Q: The target is a helicase associated domain-containing protein from Streptomyces: MLGNKPLEEPSAAPAAGRAARGRPSKAQQAFQRGLTALAQWVEREGARPVPCGHAEEIAVDGETDPVVVKLGVWISNIRARRDKLTQEQLEALRELGVERA

The starting nanobody, numbered sequentially along its chain, is: QVQLQESGGGLVEAGGSLRLSCLGSGLIRNFLAVGWFRQAPGKEREFVASIFSNRDRTNYADSVKGRFTISRDNAKNTVYLQMSSLKPEDTAVYYCAGLTPDLDTVWGQGTQVTVSS

All structures and binding effects here are computed predictions, not experimental measurements.

Is the nanobody variant L32->W + L99->V worse at binding than its parent, the starting design?

A: Yes, it is predicted to be far worse. In the parent, L32 in CDR1 rests against target L96, and L99 in CDR3 against target A47. The variant cannot be placed reliably on the target, so its contacts are unknown, and neither replacement can be blamed alone. Both leucines stay.

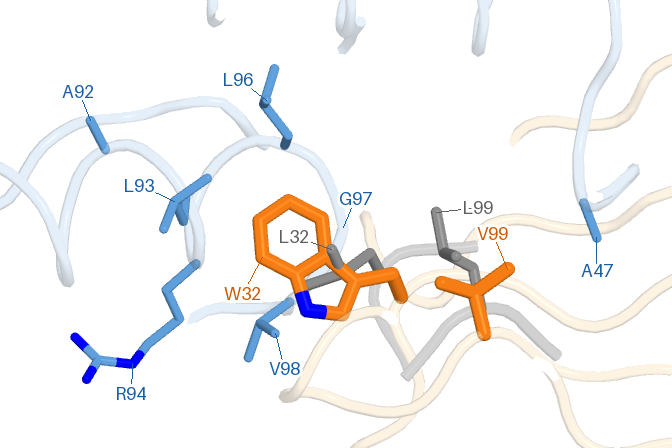
L32->W + L99->V near target A47 and L96, with old side chains gray, new ones orange and target residues blue. Here and below, any dashes link polar atoms that lie close in one sampled model; the description keeps to bonds found in a majority of the models.

Q: Before I put L99->F on the order sheet, does it hurt binding?

A: Yes, predicted binding suffers badly, so L99 stays. The leucine lies against target A47, whereas the phenylalanine variant has no dependable binding arrangement. The space beside that alanine may be too tight for a rigid ring.

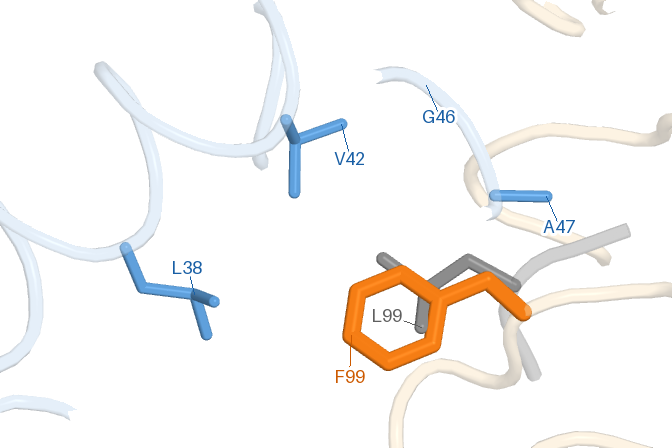
L99->F with target L38, V42, G46 and A47.

Q: Summarise the binding consequence of P101->L.

A: Greatly enhanced binding is predicted, and this variant becomes the parent. The CDR3 proline only grazes target R94, while leucine packs against R82, L93 and R94, all on target helices. Its longer, nonpolar side chain probably covers both the target leucine and the hydrocarbon stems of the arginines. Removing proline may also free the loop's backbone.

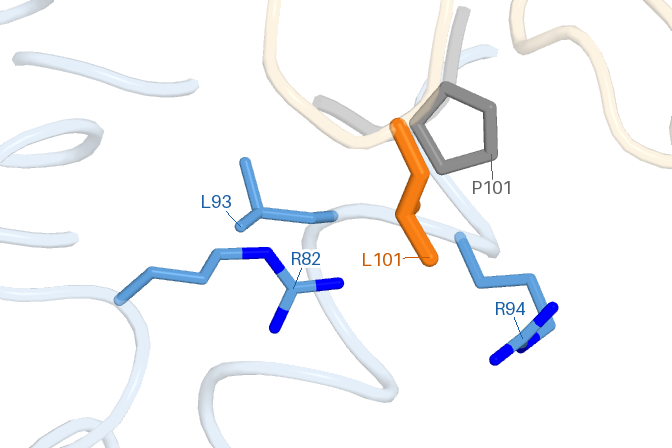
P101->L with target R82, L93 and R94.

Q: Does L32->F do anything to binding at all?

A: Yes, it sharply weakens predicted binding, and L32 is kept. Leucine touches target R94 and L96; phenylalanine touches L93 and L96. Elsewhere, binder W107 gains contact with target P49, but binder R45 loses its backbone hydrogen bond to target R48, and binder F47 and N59 part from target G46 and E43. The ring may be nudging the whole nanobody out of position.

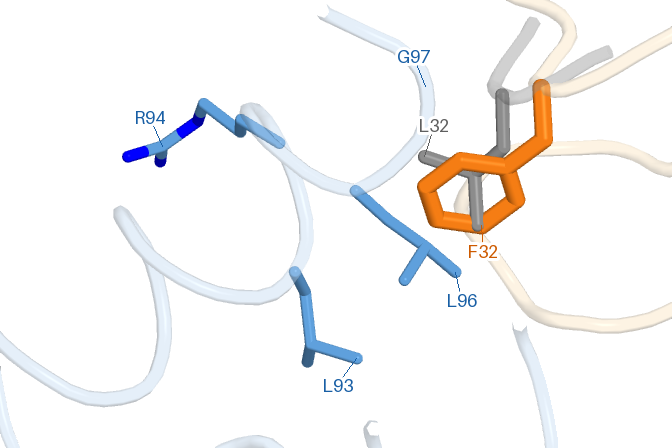
L32->F with target L93, R94 and L96.

Q: Is R55->L worse at binding than the parent?

A: No, it is predicted to be equivalent, and the parent stands. The CDR2 arginine leans on target V98, while leucine finds no lasting partner. Binder N59 also leaves target E43, and binder W107 meets target P49. The arginine's contact appears dispensable in this parent.

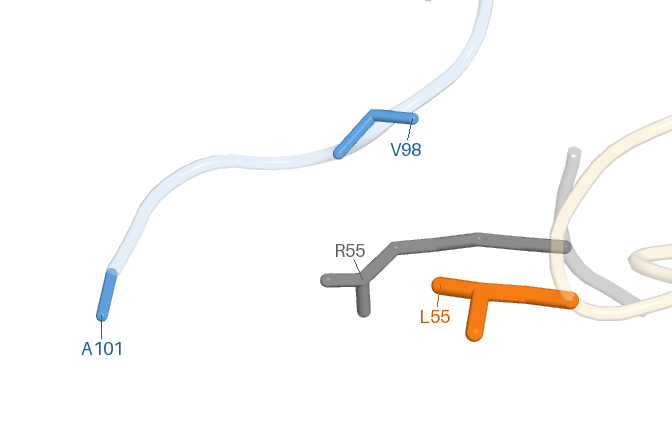
R55->L with target V98 and A101.

Q: Before I order F52->I, does it hurt binding?

A: Yes, modelled binding suffers, so F52 stays. This CDR2 ring spans target V42, L96 and G97. Isoleucine keeps V42 and adds E43, but no longer reaches the loop bearing L96 and G97. Binder F47 also loses target G46, though binder W107 gains target P49. The shorter reach may be what costs this particular parent.

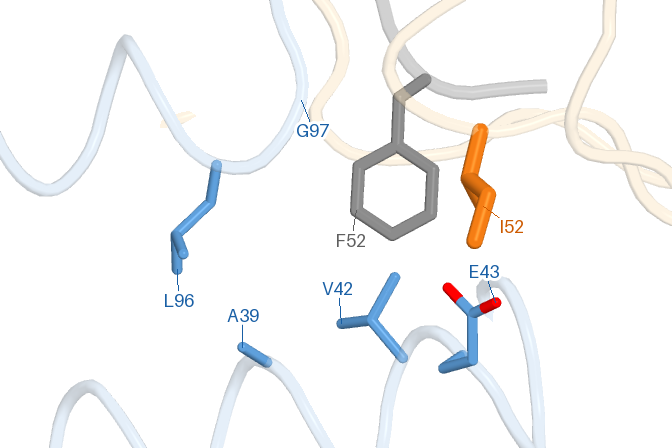
F52->I with target V42, E43, L96 and G97.

Q: What is the consequence of G98->R for binding?

A: Reduced binding is predicted, and the replacement is dropped. At this CDR3 position, glycine and arginine alike only brush target A47, and binder W107 gains contact with target P49. These contacts do not explain the decline. A large, charged side chain might disturb a loop shape that glycine allows.

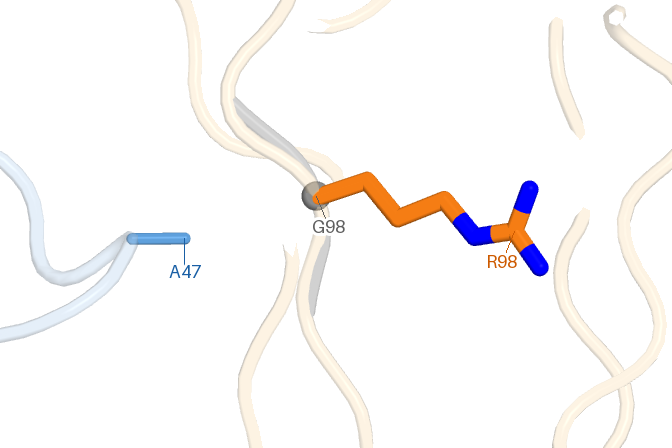
G98->R with target A47.

Q: Does D104->Y do anything to binding?

A: Yes, it strengthens predicted binding, and it joins P101->L in the parent. The CDR3 aspartate forms a salt bridge with target R79, whereas tyrosine packs against that arginine. The gain comes even though binder D102 loses its backbone hydrogen bond to target R79. Aromatic rings pair well with arginine's flat, charged end, which may be worth more here than a salt bridge competing with water.

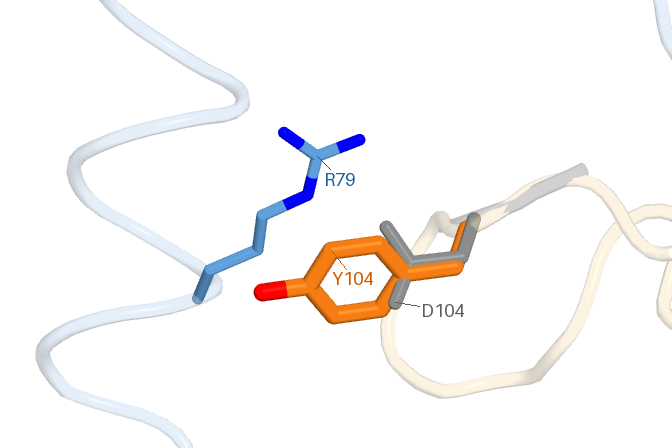
D104->Y with target R79.

Q: Is N30->S a worse binder than this parent?

A: No, the two are computed to be about equal, and N30 stays. Neither asparagine nor serine holds a steady contact with the target from this CDR1 position, so exchanging these small polar residues probably leaves the interface alone.

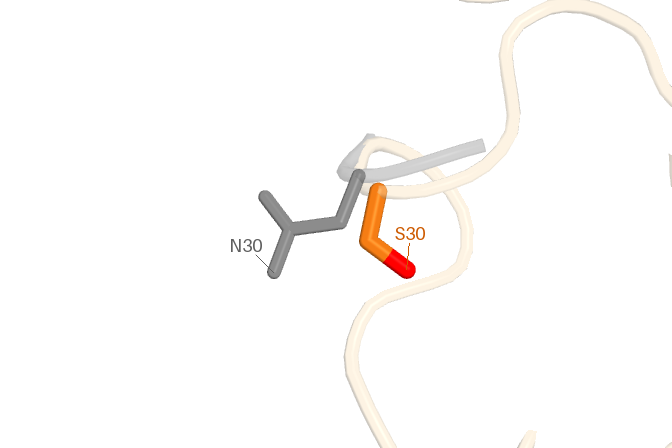
N30->S, with no target residue near enough to draw.

Q: Before N54->D + L103->D goes on the order sheet, does it hurt binding?

A: Yes, predicted binding suffers severely, and neither replacement is kept. In the parent, N54 in CDR2 hydrogen-bonds to the backbone of target R94. L103 in CDR3 nestles among target L38, I75 and I78 and makes a backbone hydrogen bond to R79. No trustworthy complex emerges for the variant. Putting a charge into that hydrophobic patch is a plausible cause, but the effects of the two replacements cannot be separated.

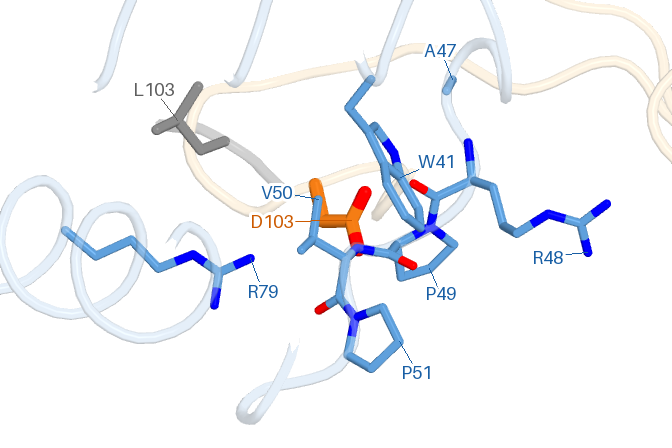
L103->D, with the variant overlaid on the parent's pose, near target W41, A47, P49 and R79.

Q: Summarise what R29->S does to binding.

A: Essentially unaltered binding is predicted, so the parent is retained. Neither the long, charged arginine nor the small serine engages the target consistently, which suggests that this CDR1 side chain contributes little to the interface.

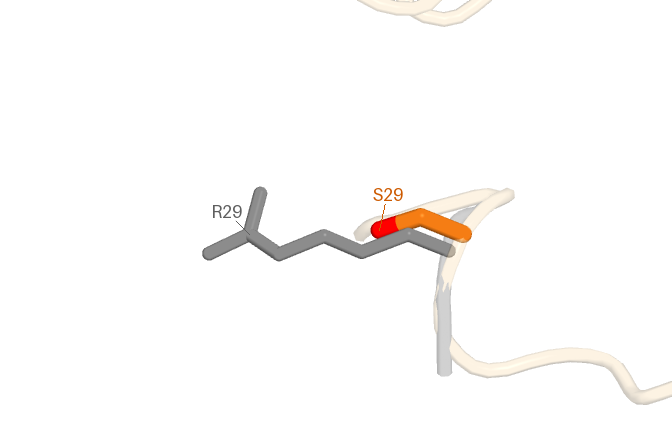
R29->S, with no target residue close enough to show.

Q: Does F52->I do anything in the parent that carries Y104?

A: Not really, it is predicted to be neutral this time, and F52 stays. Phenylalanine touches target V42, E43, L96 and G97, while isoleucine retains only V42 and E43. Binder F47 again loses target G46, and binder N54 shifts its hydrogen bond from the backbone of target R94 to that of E95. The same replacement hurts the prediction for the D104 parent, so the ring's value seems to depend on the rest of the binder. The contacts do not clearly show why.

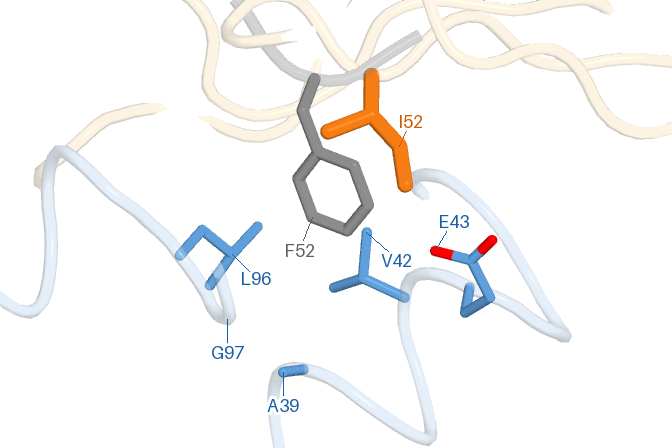
F52->I with target A39, V42, E43, L96 and G97.

Q: Is N54->S worse at binding than the parent?

A: No, it is equivalent in the predictions, and the parent is unchanged. Asparagine hydrogen-bonds to the backbone of target R94, and the shorter serine to that of L96. One bond apparently substitutes for the other.

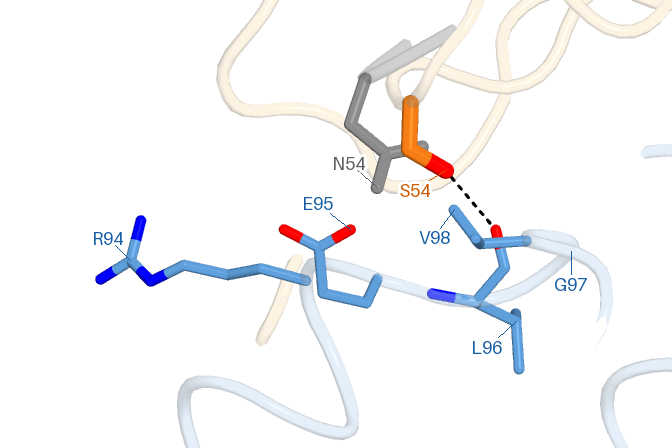
N54->S with target R94, E95 and L96.

Q: Before I order F52->L, would it hurt binding?

A: No, it is expected to be essentially neutral, and it is not carried forward. Leucine merely skims target V42, E43 and G97 and misses L96, all of which the ring packs against. Binder N54 also loses its bond to the backbone of target R94. As with isoleucine, this parent seems to tolerate a smaller hydrophobic residue here.

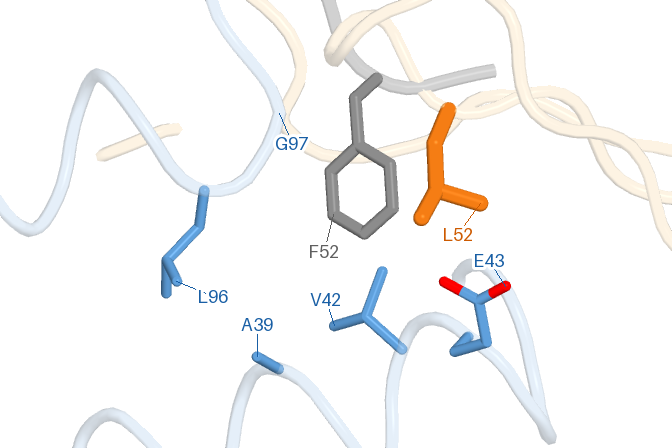
F52->L with target V42, E43, L96 and G97.

Q: How would you sum up the effect of L101->I?

A: Predicted binding is about the same, so L101 stays. In this parent, leucine contacts target R82 and R94, while isoleucine contacts L93 and R94. Binder F52 loses target G97, and binder N54 its bond to target R94, without evident cost. Either branched hydrophobic side chain seems able to cover this patch.

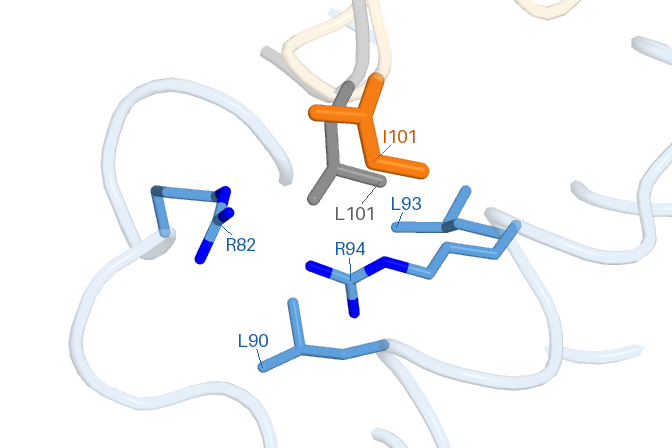
L101->I with target R82, L90, L93 and R94.

Q: Does R55->L + R57->V affect binding at all?

A: Yes, it greatly weakens predicted binding, and the pair is dropped. In the parent's CDR2, R55 hydrogen-bonds to the backbone of target G97, and R57 packs against target E43 and forms a salt bridge with it. The variant has no reliable placement. Since R55->L alone is neutral in an earlier parent, suspicion falls on the lost salt bridge, but no variant isolates R57->V.

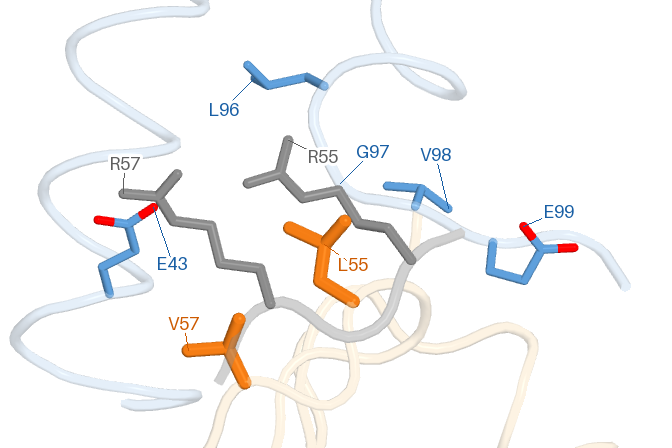
R55->L + R57->V with target E43, G97, V98 and E99.

Q: Is N54->S + R55->T worse at binding than the parent?

A: No, it is predicted to be better, and both replacements are kept. The parent's N54 and R55 hydrogen-bond to the backbones of target R94 and G97. Serine instead bonds to the backbone of target L96 and touches E95, while threonine rests on V98. Binder R57 also gains packing against target G97. Because N54->S alone is neutral in the same parent, threonine appears to make the difference, though it may need the serine beside it. The shorter side chains may let CDR2 settle more closely against this target loop.

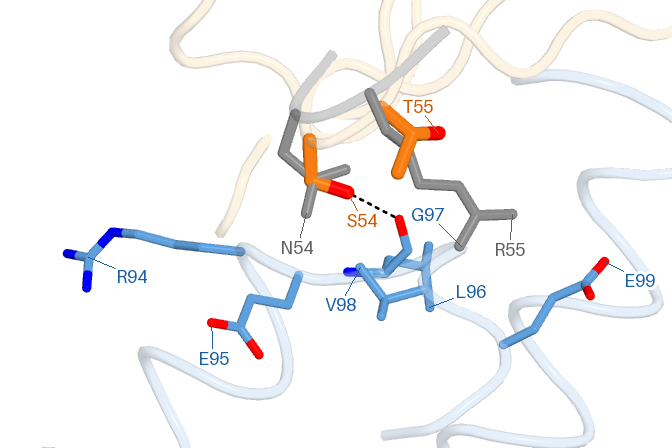
N54->S + R55->T with target R94, E95, L96, G97 and V98.

Q: Which design is best overall?

A: The one carrying N54->S + R55->T + P101->L + D104->Y, which is predicted to bind far better than the start and has a confidently modelled interface: QVQLQESGGGLVEAGGSLRLSCLGSGLIRNFLAVGWFRQAPGKEREFVASIFSSTDRTNYADSVKGRFTISRDNAKNTVYLQMSSLKPEDTAVYYCAGLTLDLYTVWGQGTQVTVSS

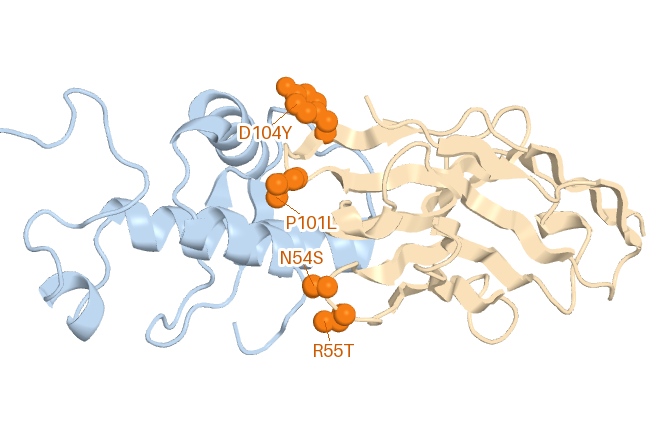
The whole final complex, with the target pale blue, the binder pale orange and side chains that differ from the start as orange spheres.

Q: What does this target want from a binder?

A: The predictions favor a CDR3 that brings hydrophobic side chains to the target's helices: leucine or isoleucine at 101 beside target L93 and R94, L103 among target L38, I75 and I78, and tyrosine rather than aspartate at 104 against target R79. Binder D102 adds a salt bridge to target R82.

In CDR2, they favor small polar residues at 54 and 55 together, along target E95 to V98, and keeping R57, which pairs with target E43 and E99 in the final model. Phenylalanine is the safest choice at binder position 52, although smaller hydrophobic residues are tolerated alongside Y104. Binder T105 and framework residues F37, R45, F47 and W107 line target E45 to P49, though no variant tests them.

The predictions argue against aromatic rings in place of binder L32 or L99, arginine at 98, aspartates at 54 and 103 together, and replacing both R55 and R57 with hydrophobic residues. Serine at binder position 29 or 30 makes little predicted difference.